# Substitutions in a minibinder against the ribonuclease P protein

The target was the ribonuclease P protein component from Syntrophomonadaceae.

Target sequence: MLNRMFRISKSKDYQHTYRNGLKIPGKYLIAYISANGMGKNRFGVVASKKVGNAVKRNKAKRRLRAIARESQGKLSQGHDIVMIARQSMVGADYNRIEKDFYTVMKKARLC

Starting binder sequence: EEEEEEDDEIMMALGYLSYLIENGKLSARTRSIARGGRSKIEESNDYEVAVYYLDLALEAVEEEERQ

Predicted structure:
């Protein structure tokens, strides 16, 4: 569970990230990443209906949120990071998803 | 806790649809889908409605990219 201070909560901030951010597709997730002018990273997570039913979507979101929480201290700060879970997450091993996350973050030069 | 995260996801969908509406590089059809979806999400303020219309919009963009 991400603390409220590390979540993106306003639609205009999401819109800004989509408009001005870097779009980096990974194997298990797609990330949009934009500088936010704060001293911290903030995260937003969603799962599309292609991931499946509510149970499957909630599992995918919880796994991405856990990875984001564990990334604190491992990434450069000051970015809004929006992640969309892909269908490929269904049945995927947590460690492979985590590796993909860090591959995506490296492409964005956050680690 | 779960409701707060669902509210954030509604905002994420609204932000995406608003981005599409303002994106002049997208077709009129895709922007129309985004406008309709934003209206429905705003009327309902419902997580499942937001996910539904976000998916429609994502699919419309993907179709444009296949050209």
């Amino acid at each position: 569970m991400l603390n409220r201070m590390f979540r993106i909560s306003k639609s205009k901030d999401y819109q800004h990230t989509y408009r001005n951010g870097l779009k980096i597709p990974g194997k298990y997730l797609i990330a949009y990443i934009s500088a936010n002018g704060m001293g911290k990273n903030r995260f937003g997570v969603v799962a599309s209906k292609k991931v499946g039913n509510a149970v499957k979507r909630n599992k995918a979101k919880r796994r991405l949120r856990a990875i984001a929480r564990e990334s604190q201290g491992k990434l450069s700060q000051g970015h809004d990071i929006v992640m969309i879970a892909r269908q490929s997450m269904v049945g995927a091993d947590y460690n492979r998803i985590e590796k993909d996350f860090y591959t995506v973050m490296k492409k964005a030069r956050l680690c | 806790e779960e409701e707060e995260e669902e509210d954030d996801e509604i905002m994420m969908a609204l932000g995406y649809l608003s981005y599409l509406i303002e994106n002049g590089k997208l077709s009129a059809r895709t922007r129309s889908i985004a406008r309709g979806g934003r209206s429905k999400i705003e009327e309902s303020n419902d997580y499942e409605v937001a996910v539904y219309y976000l998916d429609l919009a994502l699919e419309a963009v993907e179709e444009e990219e296949r050209q």

All structures and binding outcomes here were predicted computationally, and none was measured.

## L14Q + G15D

The starting binder served as the first reference, the design to edit and compare against. Its Leu14 grazed target Ser11, while Gly15 lay near Ser11, Tyr14, Gln15 and Tyr18. With L14Q + G15D, the design ranked far worse. No reliable complex was predicted, perhaps because aspartate could not fit where glycine had sat.

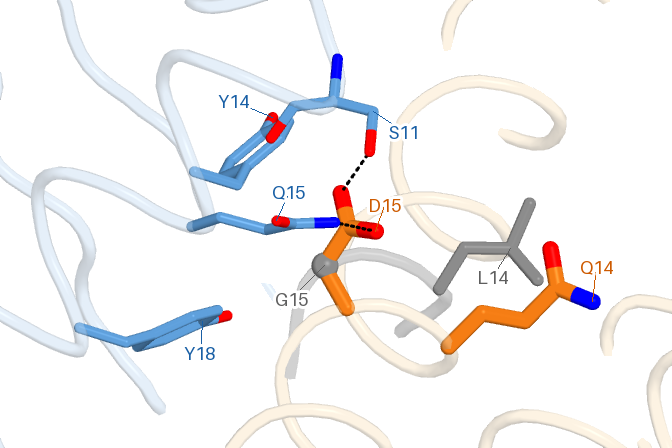
L14Q + G15D near target Ser11, Tyr14, Gln15 and Tyr18, with old side chains gray, new ones orange and target residues blue. Dashes in these pictures mark polar contacts in a single prediction; the description keeps to bonds found in a majority of the models.

## E9D + S18L

Binder Glu9 rested against target Val46 and Lys61 and formed salt bridges with Lys61 and Arg65; binder Ser18 touched Gln15. E9D + S18L decreased predicted affinity. Leu18 still met Gln15, and Asp9 kept both bridges but lost the packing, suggesting that reach mattered as well as charge.

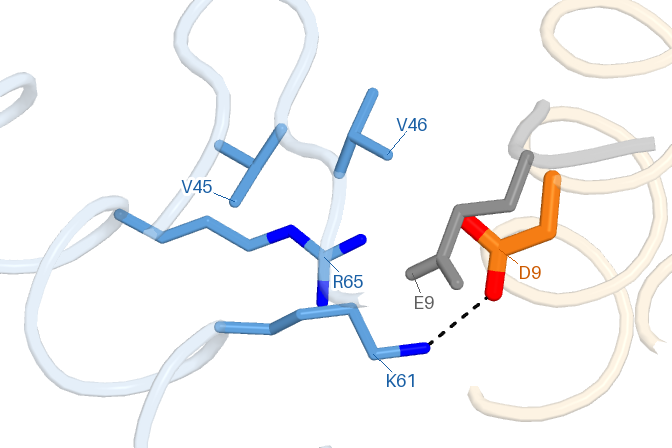
E9D beside target Val46, Lys61 and Arg65.

## E4R + Y19D

This design replaced binder Glu4, which bridged to target Arg4 and Arg7, and binder Tyr19, which lay against Tyr18 and Arg19. It was inferior by the score. Asp19 kept those neighbours and added a salt bridge to Arg19, but the new arginine lost both bridges and sat near target Arg4. Repulsion there plausibly outweighed any gain.

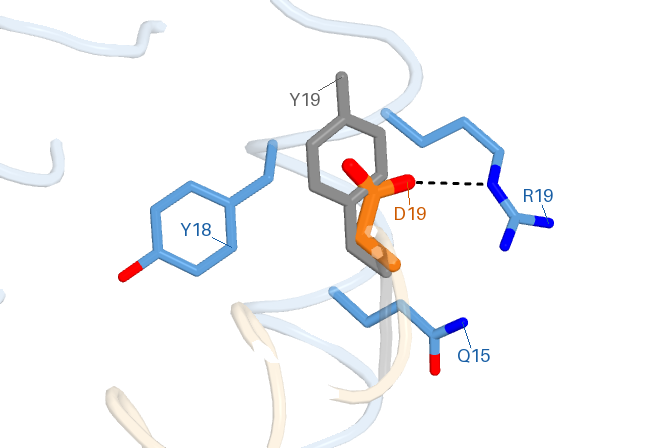
Y19D beside target Gln15, Tyr18 and Arg19.

## D8W + E22Y

Aromatic residues replaced two binder acids: Asp8, which paired with target Arg7 and touched Ser9, and Glu22, which bonded to Gln15 and Arg19. The design ranked far worse and could not be placed reliably. Lost charge pairing or added bulk could have been responsible.

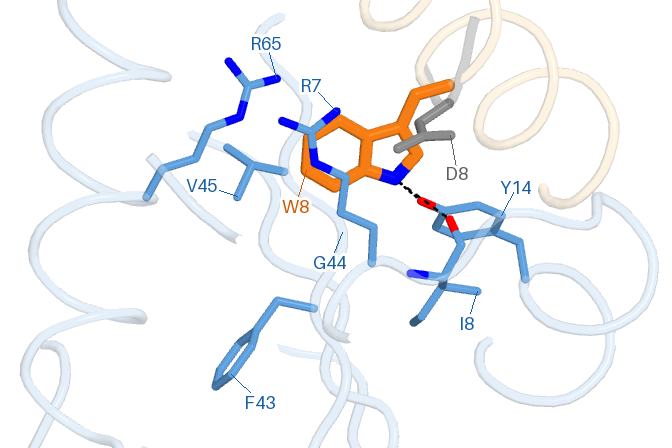
D8W among target Arg7, Ile8, Tyr14, Phe43 and Arg65.

## E65K

E65K reversed the charge of binder Glu65, which only brushed target Lys23. Predicted affinity decreased. Lys65 sat close to Lys23, and binder Glu62 lost its salt bridge to Lys50, so even a peripheral positive charge appeared unwelcome.

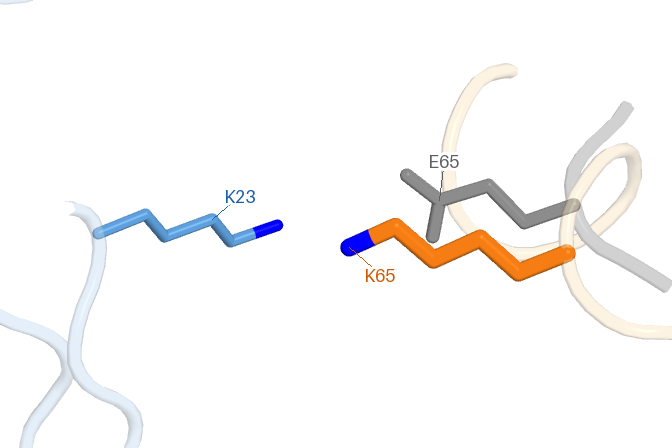
E65K beside target Lys23.

## E4Y

Binder Glu4, the partner of target Arg4 and Arg7, became tyrosine. The design ranked worse than the reference. Tyr4 made only glancing contact with Arg7, and the loss of both salt bridges was the likely cost, as with E4R.

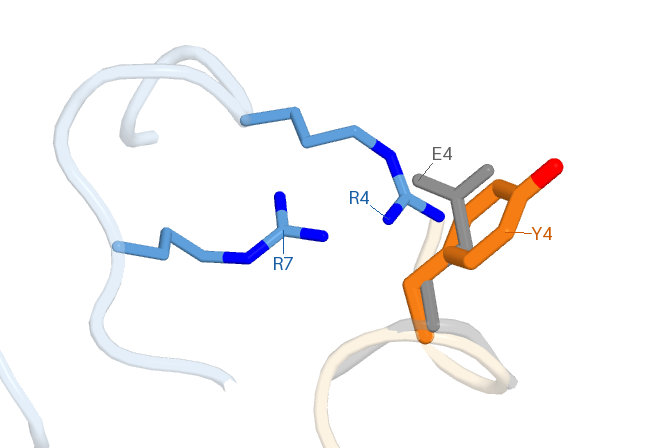
E4Y beside target Arg4 and Arg7.

## E1I + E9W

Binder Glu1 touched target Met1, and Glu9 engaged Val46, Lys61 and Arg65. E1I + E9W proved far inferior by the score, with no dependable bound structure. Tryptophan may have crowded the site while removing its salt bridges, though neither substitution was tested alone.

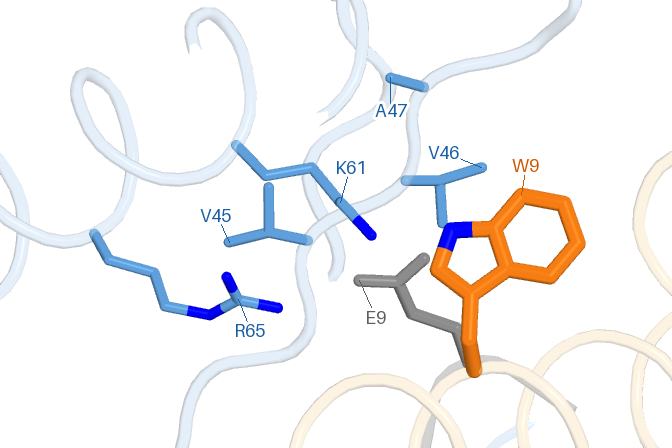
E9W beside target Val46, Lys61 and Arg65.

## D55I

Isoleucine replaced binder Asp55, which contacted target Ser48 and Lys49 and hydrogen-bonded to the Lys49 backbone. Predicted affinity decreased sharply. No trustworthy binding geometry emerged, possibly because a branched hydrocarbon side chain could not satisfy that backbone group.

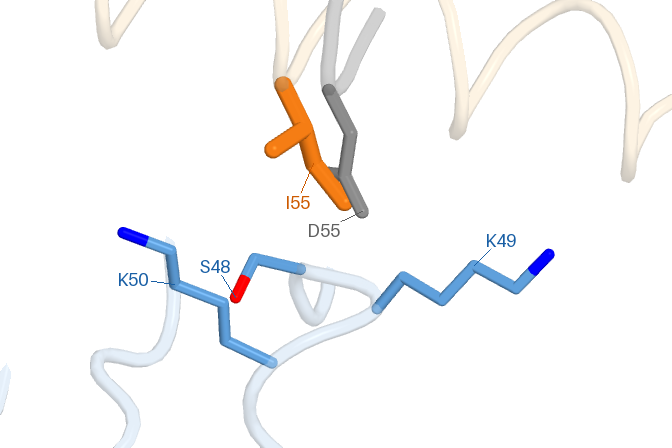
D55I beside target Ser48, Lys49 and Lys50.

## Y19W + E59K

Binder Tyr19 leaned on target Tyr18 and Arg19, and Glu59 on Lys50. The Y19W + E59K design ranked worse. Trp19 kept the same partners, whereas Lys59 had no lasting target contact. Charge reversal near Lys50 seemed the likelier cause, though tryptophan could have contributed.

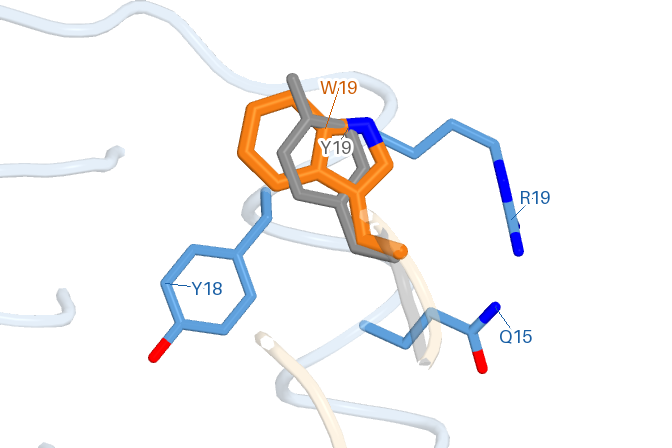
Y19W beside target Gln15, Tyr18 and Arg19.

## E1Q

E1Q neutralized the side chain of binder Glu1, a loop residue touching target Met1. Predicted affinity increased, and this design replaced the starting binder as the reference. Gln1 held no persistent contact, so the contacts did not explain the gain.

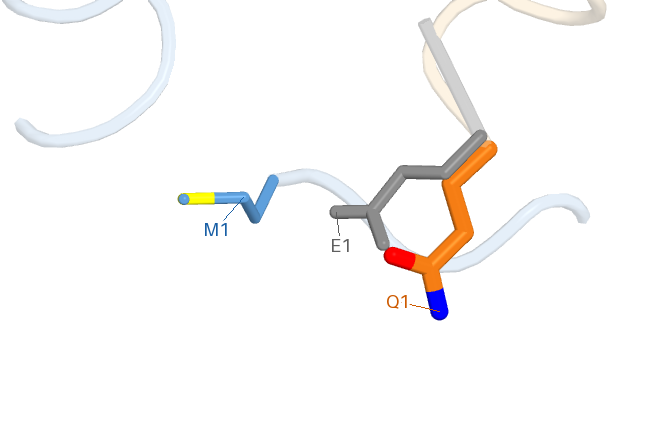
E1Q beside target Met1.

## M12N + L54F

Met12, in the binder's first helix, touched target Tyr14, Val46 and Val82, and its backbone hydrogen-bonded to Tyr18. Leu54, in the third helix, also touched Val46. M12N + L54F ranked far better and became the reference.

Asn12 nestled against Tyr14, Tyr18 and Val46 and hydrogen-bonded to Tyr18, while Phe54 reached Ile84 as well as Val46. The ring probably covered this hydrophobic strand surface more fully, with the amide suiting the nearby tyrosine, but their shares could not be separated. The gain came despite losing binder Glu9's bridge to Arg65 and Asp8's contact with Ser9.

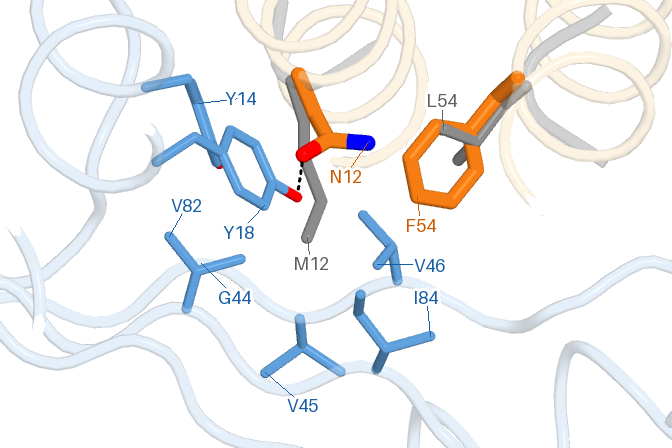
M12N + L54F among target Tyr14, Tyr18, Val46, Val82 and Ile84.

## E5Q + E9I

These substitutions removed the charges of binder Glu5, paired with target Arg65, and Glu9, which bridged to Lys61 and touched Val46. By the score, the design was inferior. Gln5 hydrogen-bonded to Arg65 and Ile9 retained Val46, but these contacts apparently did not make up for the salt bridges.

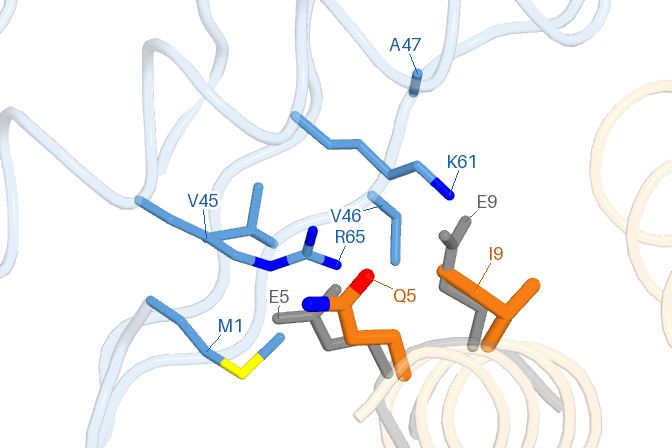
E5Q + E9I near target Met1, Val46, Lys61 and Arg65.

## E5A + D55V

In the reference, binder Glu5 paired with target Arg65, and Asp55 hydrogen-bonded to Ser48 and the Lys49 backbone. E5A + D55V brought a large decrease in predicted affinity. Ala5 lost steady contact, and Val55 touched Lys49 without either hydrogen bond. The resemblance to D55I pointed to position 55, although the missing salt bridge may also have mattered.

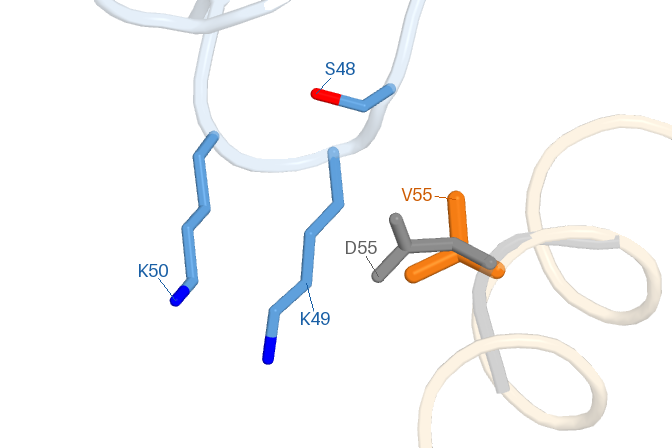
D55V beside target Ser48, Lys49 and Lys50.

## E2T + D55S

Binder Glu2 had no regular target partner, while Asp55 bonded to Ser48 and the Lys49 backbone. The E2T + D55S design was superior by the score and became the reference.

Ser55 kept the backbone bond, suggesting that this bond mattered more than a negative charge. Thr2 remained without a partner. Elsewhere, binder Gln1 gained hydrogen bonds to Lys61 and Arg65, and Glu9 regained its bridge to Arg65. Either substitution could have produced the improvement.

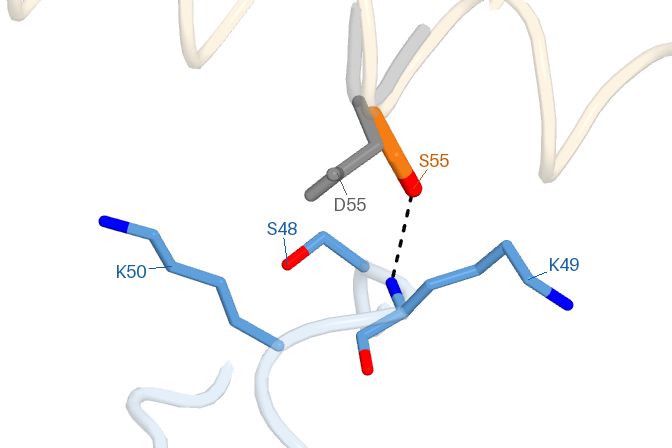
D55S beside target Ser48, Lys49 and Lys50.

## N12Y

Tyrosine replaced binder Asn12, which sat among target Tyr14, Tyr18 and Val46 and hydrogen-bonded to Tyr18. The design ranked far worse. Tyr12 found a hydrogen bond to the Ala47 backbone but gave up Tyr18. Binder Phe54 also lost Ile84, Glu9 lost Val46 and Gln1 lost Arg65, suggesting that the large ring displaced its neighbours.

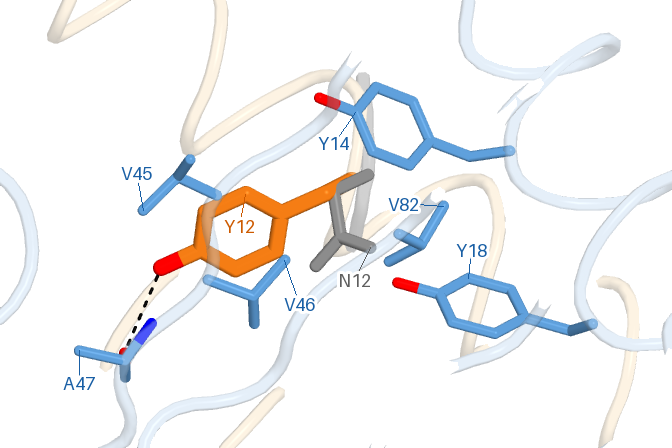
N12Y among target Tyr14, Tyr18, Val46 and Ala47.

## E48D + V51I

Binder Glu48 formed a salt bridge with target Arg57, and Val51 touched Lys49. E48D + V51I left predicted affinity essentially unchanged, and the reference was retained. Asp48 no longer held Arg57, while Ile51 still met Lys49. Either that bridge contributed little or isoleucine offset its loss.

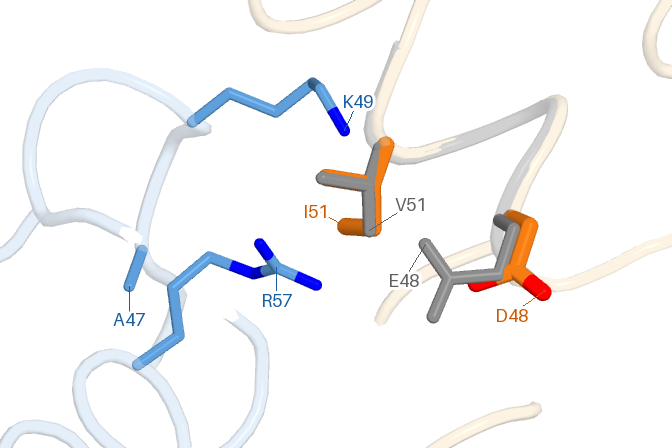
E48D + V51I near target Ala47, Lys49 and Arg57.

## The final design

The best design carried E1Q + E2T + M12N + L54F + D55S. It ranked far better than the starting binder, and its interface was predicted with confidence.

Final sequence: QTEEEEDDEIMNALGYLSYLIENGKLSARTRSIARGGRSKIEESNDYEVAVYYFSLALEAVEEEERQ

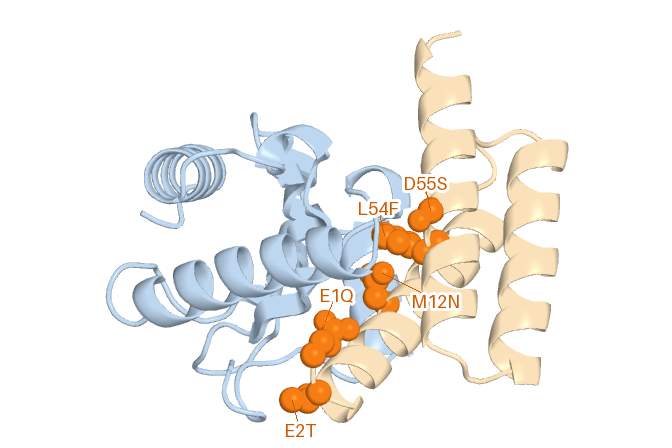
The final complex, with the target pale blue, the binder pale orange and the substituted side chains as orange spheres.

## What the predictions favored

The predictions favored a snug centre surrounded by acids facing the target's basic residues. At the centre, a compact amide at binder position 12 together with phenylalanine at 54 suited target Tyr14, Tyr18, Val46 and Ile84. Position 55 did best with a small polar side chain able to hydrogen-bond to the Lys49 backbone, and position 1 favored glutamine over glutamate.

Binder Glu4 and Asp8 paired with target Arg7, Glu5 and Glu9 with Arg65, Glu22 with Arg19, and Glu65 with Lys23. Single substitutions supported keeping Glu4 and Glu65; evidence for the others came from paired changes, with Glu9 appearing to need both its length and its charge.

Designs fared worse when they swapped binder acids for bases at 4, 59 or 65, put large aromatics at 8, 9 or 12, placed branched hydrophobic residues at 55, or replaced Leu14 and Gly15 together with polar residues.